# Nanobody mutants against phosphoribosyl-AMP cyclohydrolase

Target, phosphoribosyl-AMP cyclohydrolase: MKPNFSKGLLPAVVIEEGTKEVLMLAYMNEEAYEKTLKTKRTWFYSRSRRSLWNKGETSGHVQHVQSLYLDCDQDAIVVFVKQVGPACHTGEKTCFHYKII

Starting nanobody, numbered sequentially along the chain: QVQLQESGGGLVQAGGSLRLSCTTSGRTSTIYYLSWFRQAPGEEREFVGAINVARGRTDYADSVKGRFTISRDNAKNTFYLQMNSLKTEDTAVYYCAAEAYVPDSSSEYESYWGQGTQVTVSS

Backbone model:
């Protein structure tokens, strides 16, 4: 079973193992997905740079993959990780730290 | 684009001190993290420490905690690695690095690296 990249990038939701907190959302192409599986580190595709990036490679705030799931239509990805340090560039644990309701 | 330039490497005796500098240029307002890595011959690149630009918070690898300190001089677009109580195992090429915000997306990051500066700690 493989993600369906035929229509482009897929959203990848990153969740903290254990707490089940949603840490961040980013996008993968097929190469990023395959590197994520191979290295057990999260890799994403940057739409603006049109290149891969490895979360935490320059901050040390890396994400160690524990498990990975596809949704029922194989067009979205969920990754459970052990997060080193804060996941968000703001320094917060998660990127979803602004409550609307 | 972000450019990084290290300086201040050299030869120092064990127990001594050395301060490395990293000058940043280009689109520096997008930088979220400034960090130091090091690589000894035949080894993988190792995280040394980082500073969050907005909060000023630092974190360090266990192997250097208490001996190394990161600081910034915003007026000079420069950040530093102060290395004290140096050991021969601190011998490596030291790299500064930046993680930067991608305009139009807060979830995407760009990674930038300097060329490296050699630090040699003699016994």
């Amino acid at each position: 079973m493989k993600p369906n990249f035929s229509k482009g990038l897929l959203p990848a939701v990153v969740i903290e193992e254990g707490t089940k907190e949603v840490l961040m959302l980013a996008y993968m192409n097929e190469e990023a997905y395959e590197k994520t599986l191979k290295t057990k580190r999260t890799w994403f595709y940057s739409r603006s740079r049109r290149s891969l990036w490895n979360k935490g490679e320059t901050s040390g705030h890396v994400q160690h993959v524990q498990s990975l799931y596809l949704d029922c239509d194989q067009d979205a990805i969920v990754v459970f990780v052990k997060q080193v340090g804060p996941a968000c560039h703001t320094g917060e644990k998660t990127c979803f730290h602004y409550k609307i309701i | 684009q972000v450019q990084l330039q290290e300086s201040g490497g050299g030869l120092v005796q064990a127990g001594g001190s050395l301060r490395l500098s990293c000058t940043t240029s280009g689109r520096t307002s997008t930088i979220y993290y400034l960090s130091w890595f090091r690589q000894a011959p035949g080894e993988e690149r190792e995280f040394v420490g980082a500073i969050n630009v907005a909060r000023g918070r630092t974190d360090y690898a266990d192997s250097v905690k208490g001996r190394f300190t990161i600081s910034r001089d915003n007026a000079k677009n420069t950040f530093y690695l102060q290395m004290n109580s140096l050991k021969t195992e601190d011998t490596a090429v030291y790299y500064c690095a930046a993680e930067a915000y991608v305009p139009d997306s807060s979830s995407e990051y760009e990674s930038y690296w300097g060329q490296g500066t050699q630090v040699t700690v003699s016994s």

All structures here are models, and every effect on binding is a computed estimate untested by experiment.

## S111->H

For binding to the target, S111->H in CDR3 is predicted to be beneficial. The serine rests against target helix residues E57 and T58 and hydrogen-bonds to both. Histidine keeps the packing and the T58 bond, but trades the E57 bond for one to the backbone of target N54. Binder E108 also gains a hydrogen bond to target S48. The ring's greater size and reach may explain the gain. This mutant becomes the incumbent, the best design so far.

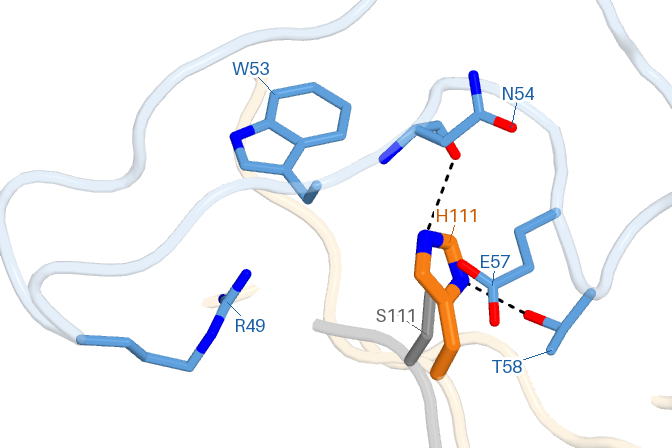
S111->H near target R49, W53, N54, E57 and T58, with the old side chain gray, the new one orange and target residues blue. The close-ups each come from a single predicted structure, whose polar contacts are dashed; the description keeps to bonds found in a majority of the models.

## S35->G

Predicted binding verdict, S35->G in CDR1: greatly worsened. The serine hydrogen-bonds to the backbone of target T58, whereas the glycine mutant cannot be placed reliably on the target. Losing the hydroxyl plausibly removes an anchor to the helix, and glycine may also loosen the binder's backbone. S35 stays.

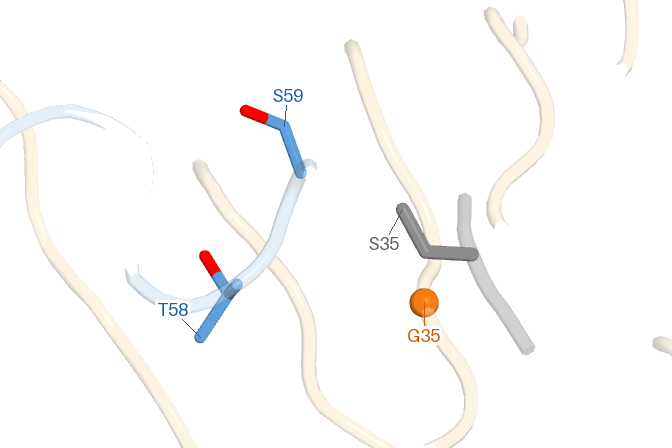
S35->G beside target T58 and S59.

## E108->Q

The binder with E108->Q is expected to roughly match the incumbent. This CDR3 glutamate hydrogen-bonds to target S46, S48 and the R47 backbone, forms a salt bridge with R47, and lies against S46 and W53. Glutamine retains the S48 bond and S46 packing and also touches target R49. The charge therefore seems dispensable, but the mutation is not kept.

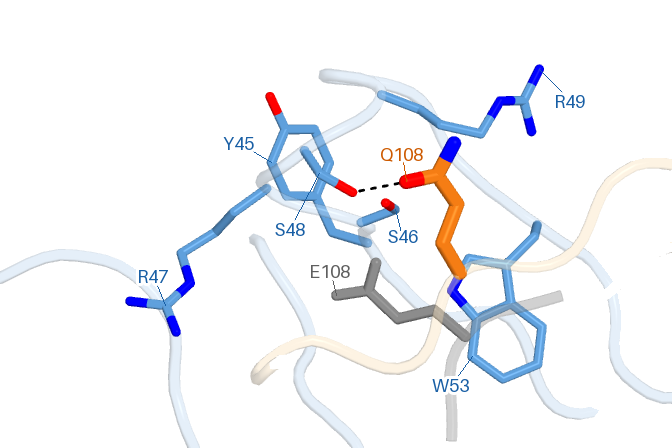
E108->Q among target S46, R47, S48, R49 and W53.

## H111->N

The H111->N mutant is predicted to bind less strongly than the incumbent. Asparagine contacts target E57 and T58 much as the original serine does, without the bond to N54. Binder Y101 also loses its contact with target H89, and binder E110 its salt bridge with target R49. A small polar group appears to fill this CDR3 site less well than the ring, so H111 remains.

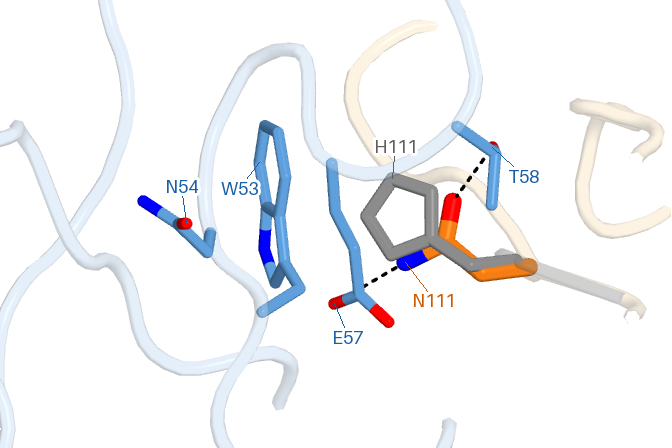
H111->N near target W53, N54, E57 and T58.

## A50->L

For modeled binding, A50->L in CDR2 is detrimental. Alanine only grazes target S59 and H61. Leucine settles against S59, but its neighbors pay: binder F47 leaves target G60, and binder N52 and D59 lose their hydrogen bonds to target H89 and H61, respectively. The extra bulk probably pushes the surfaces apart, and A50 is retained.

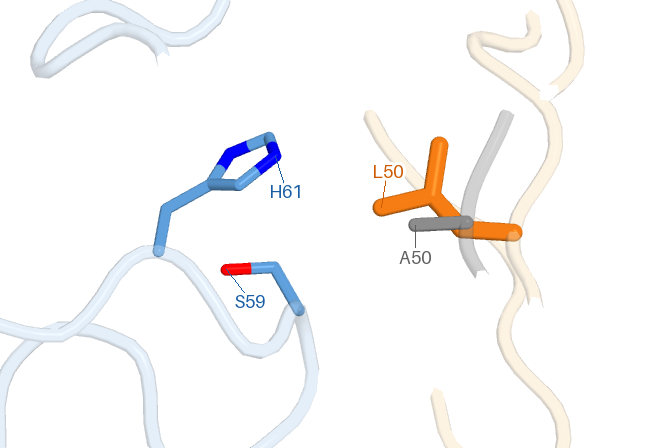
A50->L beside target S59 and H61.

## A97->L

Computed binding verdict, A97->L in CDR3: much worse. Alanine sits against target T58, and with leucine no dependable complex emerges. Binder F37 and W113 also surround that threonine, suggesting a snug site with room for little more than a methyl group. The incumbent stands.

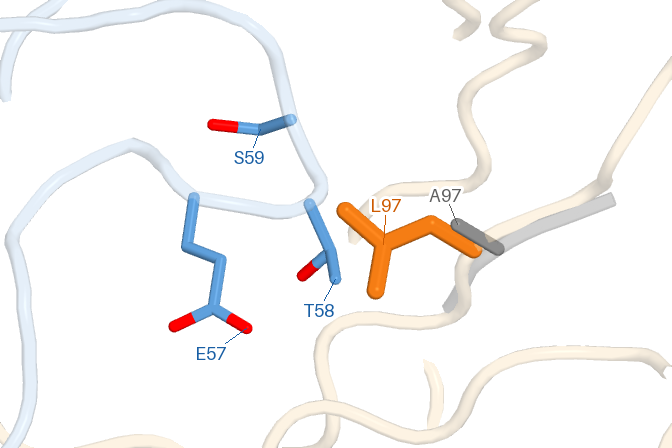
A97->L, overlaid on the incumbent's pose, near target E57, T58 and S59.

## E110->W

The binder with E110->W is about level with the incumbent in predicted binding. The CDR3 glutamate lies along target R49 and forms a salt bridge with it, while tryptophan keeps only the packing. Aromatic contact with arginine may offset the lost charge pair, or that pair may contribute little. E110 stays.

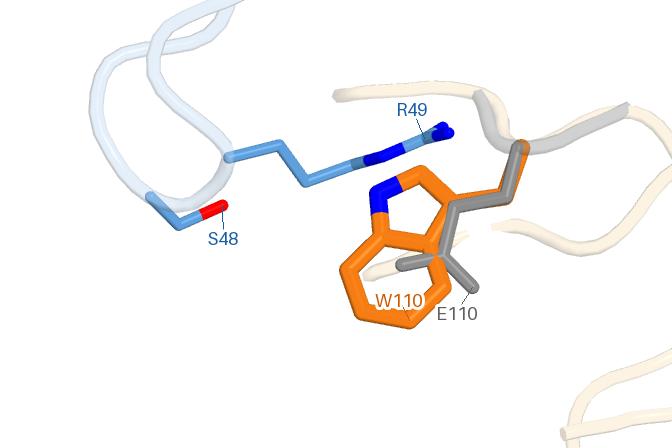
E110->W beside target S48 and R49.

## N52->S

The N52->S mutant is computed to bind far less strongly than the incumbent. In CDR2, the asparagine hydrogen-bonds to the backbone of target loop residue H89. Serine leaves the binding mode uncertain. Although polar, it may be too short to reach the loop, and it is not adopted.

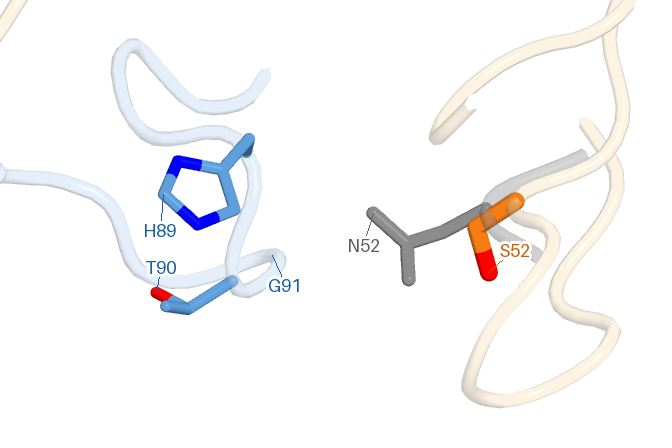
N52->S near target H89, T90 and G91.

## N52->A

For predicted binding, N52->A is detrimental. Alanine has no side-chain group to sustain the bond to target H89, and again the model finds no trustworthy placement. This supports a role for the amide, though the contacts do not explain why alanine costs less than serine. N52 remains.

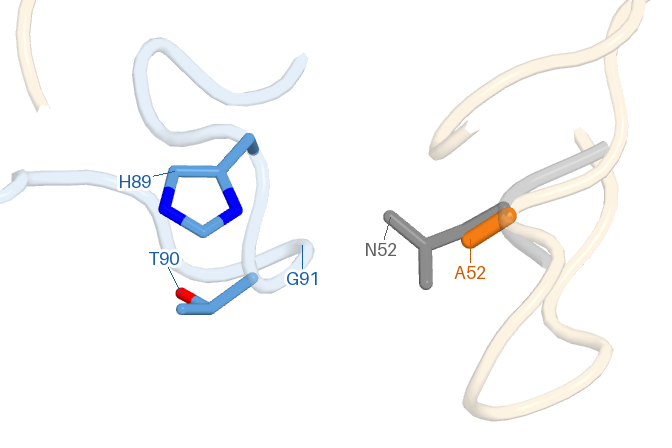
N52->A near target H89, T90 and G91.

## Y33->K

Modeled binding verdict, Y33->K in CDR1: sharply worsened. Tyrosine lies across target S59, H61 and H89, spanning the helix end and nearby loops. The lysine mutant has no well-defined docking position. A flexible, charged chain is probably a poor substitute for that broad ring, and Y33 is kept.

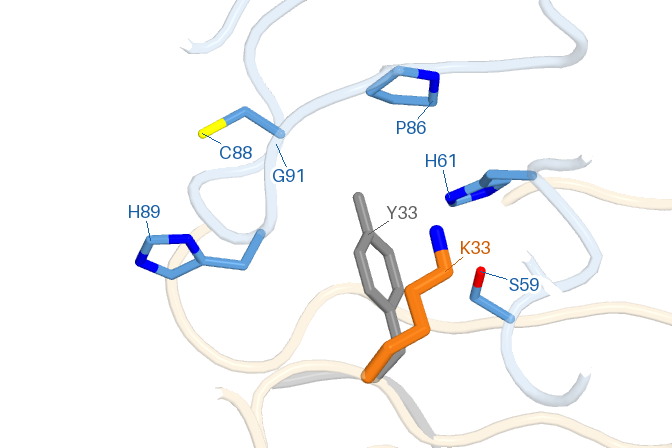
Y33->K, overlaid on the incumbent's pose, near target S59, H61, C88 and H89.

## E99->R

The binder with E99->R is predicted to underperform the incumbent by a wide margin. This CDR3 glutamate touches and hydrogen-bonds to target S59, whereas arginine yields no reliable arrangement of the complex. Greater length, reversed charge or the loss of a hydrogen-bond acceptor could each be responsible. E99 stays.

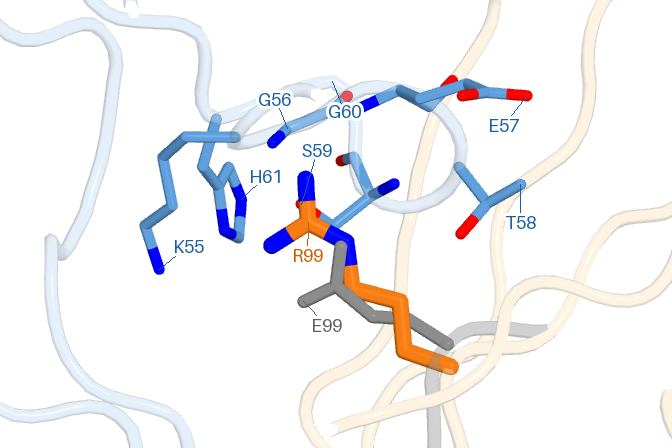
E99->R, overlaid on the incumbent's pose, along target K55 through H61.

## Y109->E

The Y109->E mutant is predicted to bind far more strongly than the incumbent. The CDR3 tyrosine packs against target W53, K55 and H89, hydrogen-bonding to K55 and the H89 backbone. Glutamate gives up H89 but keeps the other packing and its own backbone's bond to target R49. It forms a salt bridge with target K55 and a hydrogen bond to the G56 backbone.

Elsewhere, binder E99 gains packing and a hydrogen bond with target T58, plus a bond to the S59 backbone. Binder E108 loses hydrogen bonds to target R47 and S48, and binder H111 its bond to target T58. Charge pairing with the lysine is a likely source of the gain, though these rearrangements may contribute. This mutant becomes the incumbent.

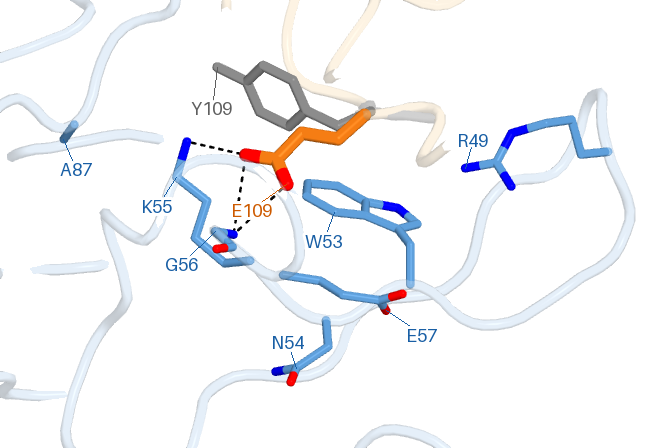
Y109->E among target R49, W53, K55 and G56.

## Y32->G

For binding to the target, Y32->G in CDR1 is computed to be beneficial. Tyrosine leans on target H89, which glycine hardly reaches. Neighboring binder Y33 now gains contact with H89, while binder E99 loses its recently acquired contacts with target T58 and the S59 backbone. Removing the ring may let Y33 seat better. The mutation joins the incumbent.

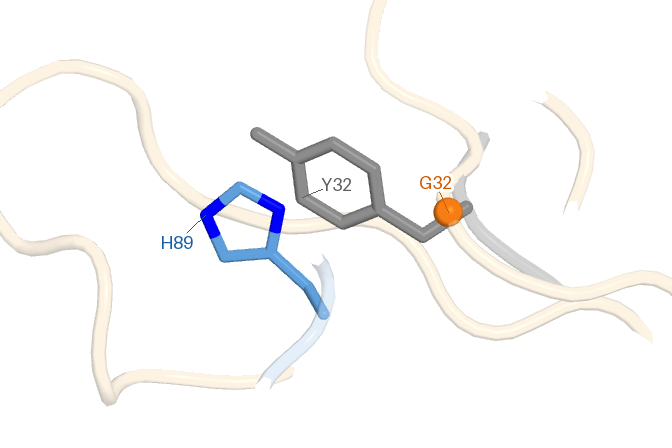
Y32->G beside target H89.

## V53->A

Predicted binding verdict, V53->A in CDR2: essentially steady. Neither side chain makes a lasting contact with the target, which probably explains the indifference. The binder keeps V53.

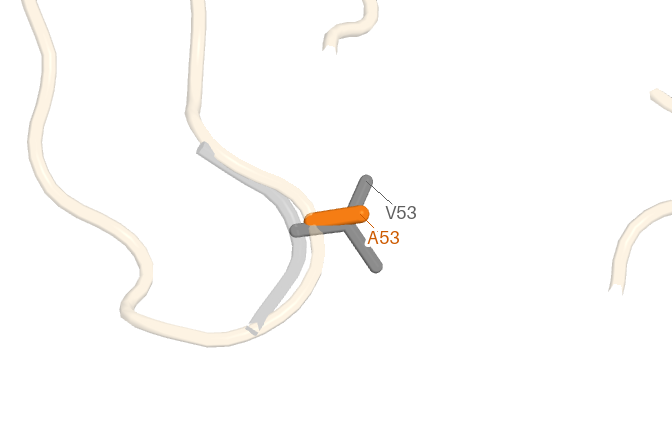
V53->A, with no target residue close enough to be drawn.

## S35->T

The binder with S35->T is expected to underperform the incumbent. Threonine preserves the bond to the target T58 backbone and adds packing against target S59, but binder D59 loses its hydrogen bond to target H61. The added methyl may crowd the site. Together with the glycine result, this suggests a need for a hydroxyl with minimal bulk, and S35 stays.

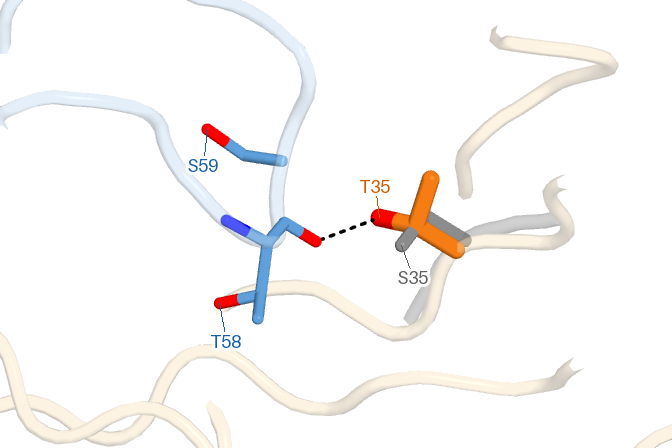
S35->T beside target T58 and S59.

## N52->Q

The N52->Q mutant is modeled to bind about as strongly as the incumbent. Its hydrogen bond moves from the backbone of target H89 to that of T90. Binder Y33 loses contact with target H89, and binder R55 loses its bond to target T90 and its salt bridge with E92. Unlike serine or alanine, either amide seems able to hold this loop. The incumbent is unchanged.

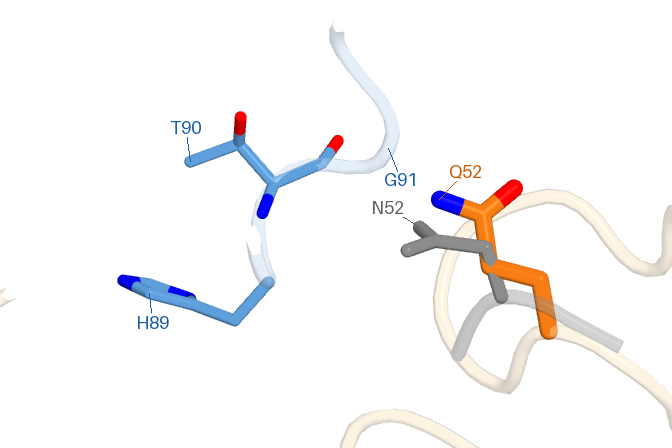
N52->Q near target H89, T90 and G91.

## Y32->G, Y109->E and S111->H together

The best design overall carries these three mutations and is predicted to bind far better than the start, with a confidently modeled interface.

Final sequence: QVQLQESGGGLVQAGGSLRLSCTTSGRTSTIGYLSWFRQAPGEEREFVGAINVARGRTDYADSVKGRFTISRDNAKNTFYLQMNSLKTEDTAVYYCAAEAYVPDSSSEEEHYWGQGTQVTVSS

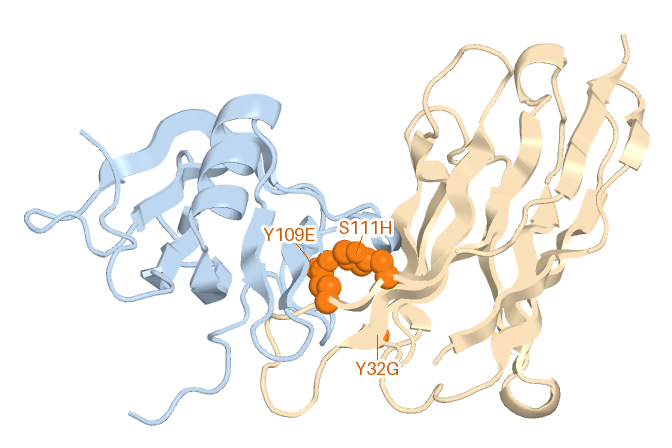
The final complex, with the target pale blue, the binder pale orange and the side chains that differ from the start as orange spheres.

## What this target wants from a binder

The predictions favor a close fit around target helix residues E57, T58 and S59. On the binder, that means a small hydroxyl at S35, a small side chain at A97, an acceptor at E99 and histidine at 111. Framework aromatics F37, F47 and W113 also line this contact, though no mutant tests them.

Near target K55, the models prefer glutamate to tyrosine at binder position 109. The target's H89 loop is best served by the ring of binder Y33, glycine beside it at 32, and an amide at 52. Binder positions 53, 108 and 110 tolerate the substitutions tried, so not every salt bridge appears essential.

The predictions argue against extra bulk at binder positions 35, 50 and 97, shorter side chains at 35 and 52, and long, positively charged residues at 33 and 99. An added contact can come with weaker predicted binding when neighboring residues lose their hydrogen bonds.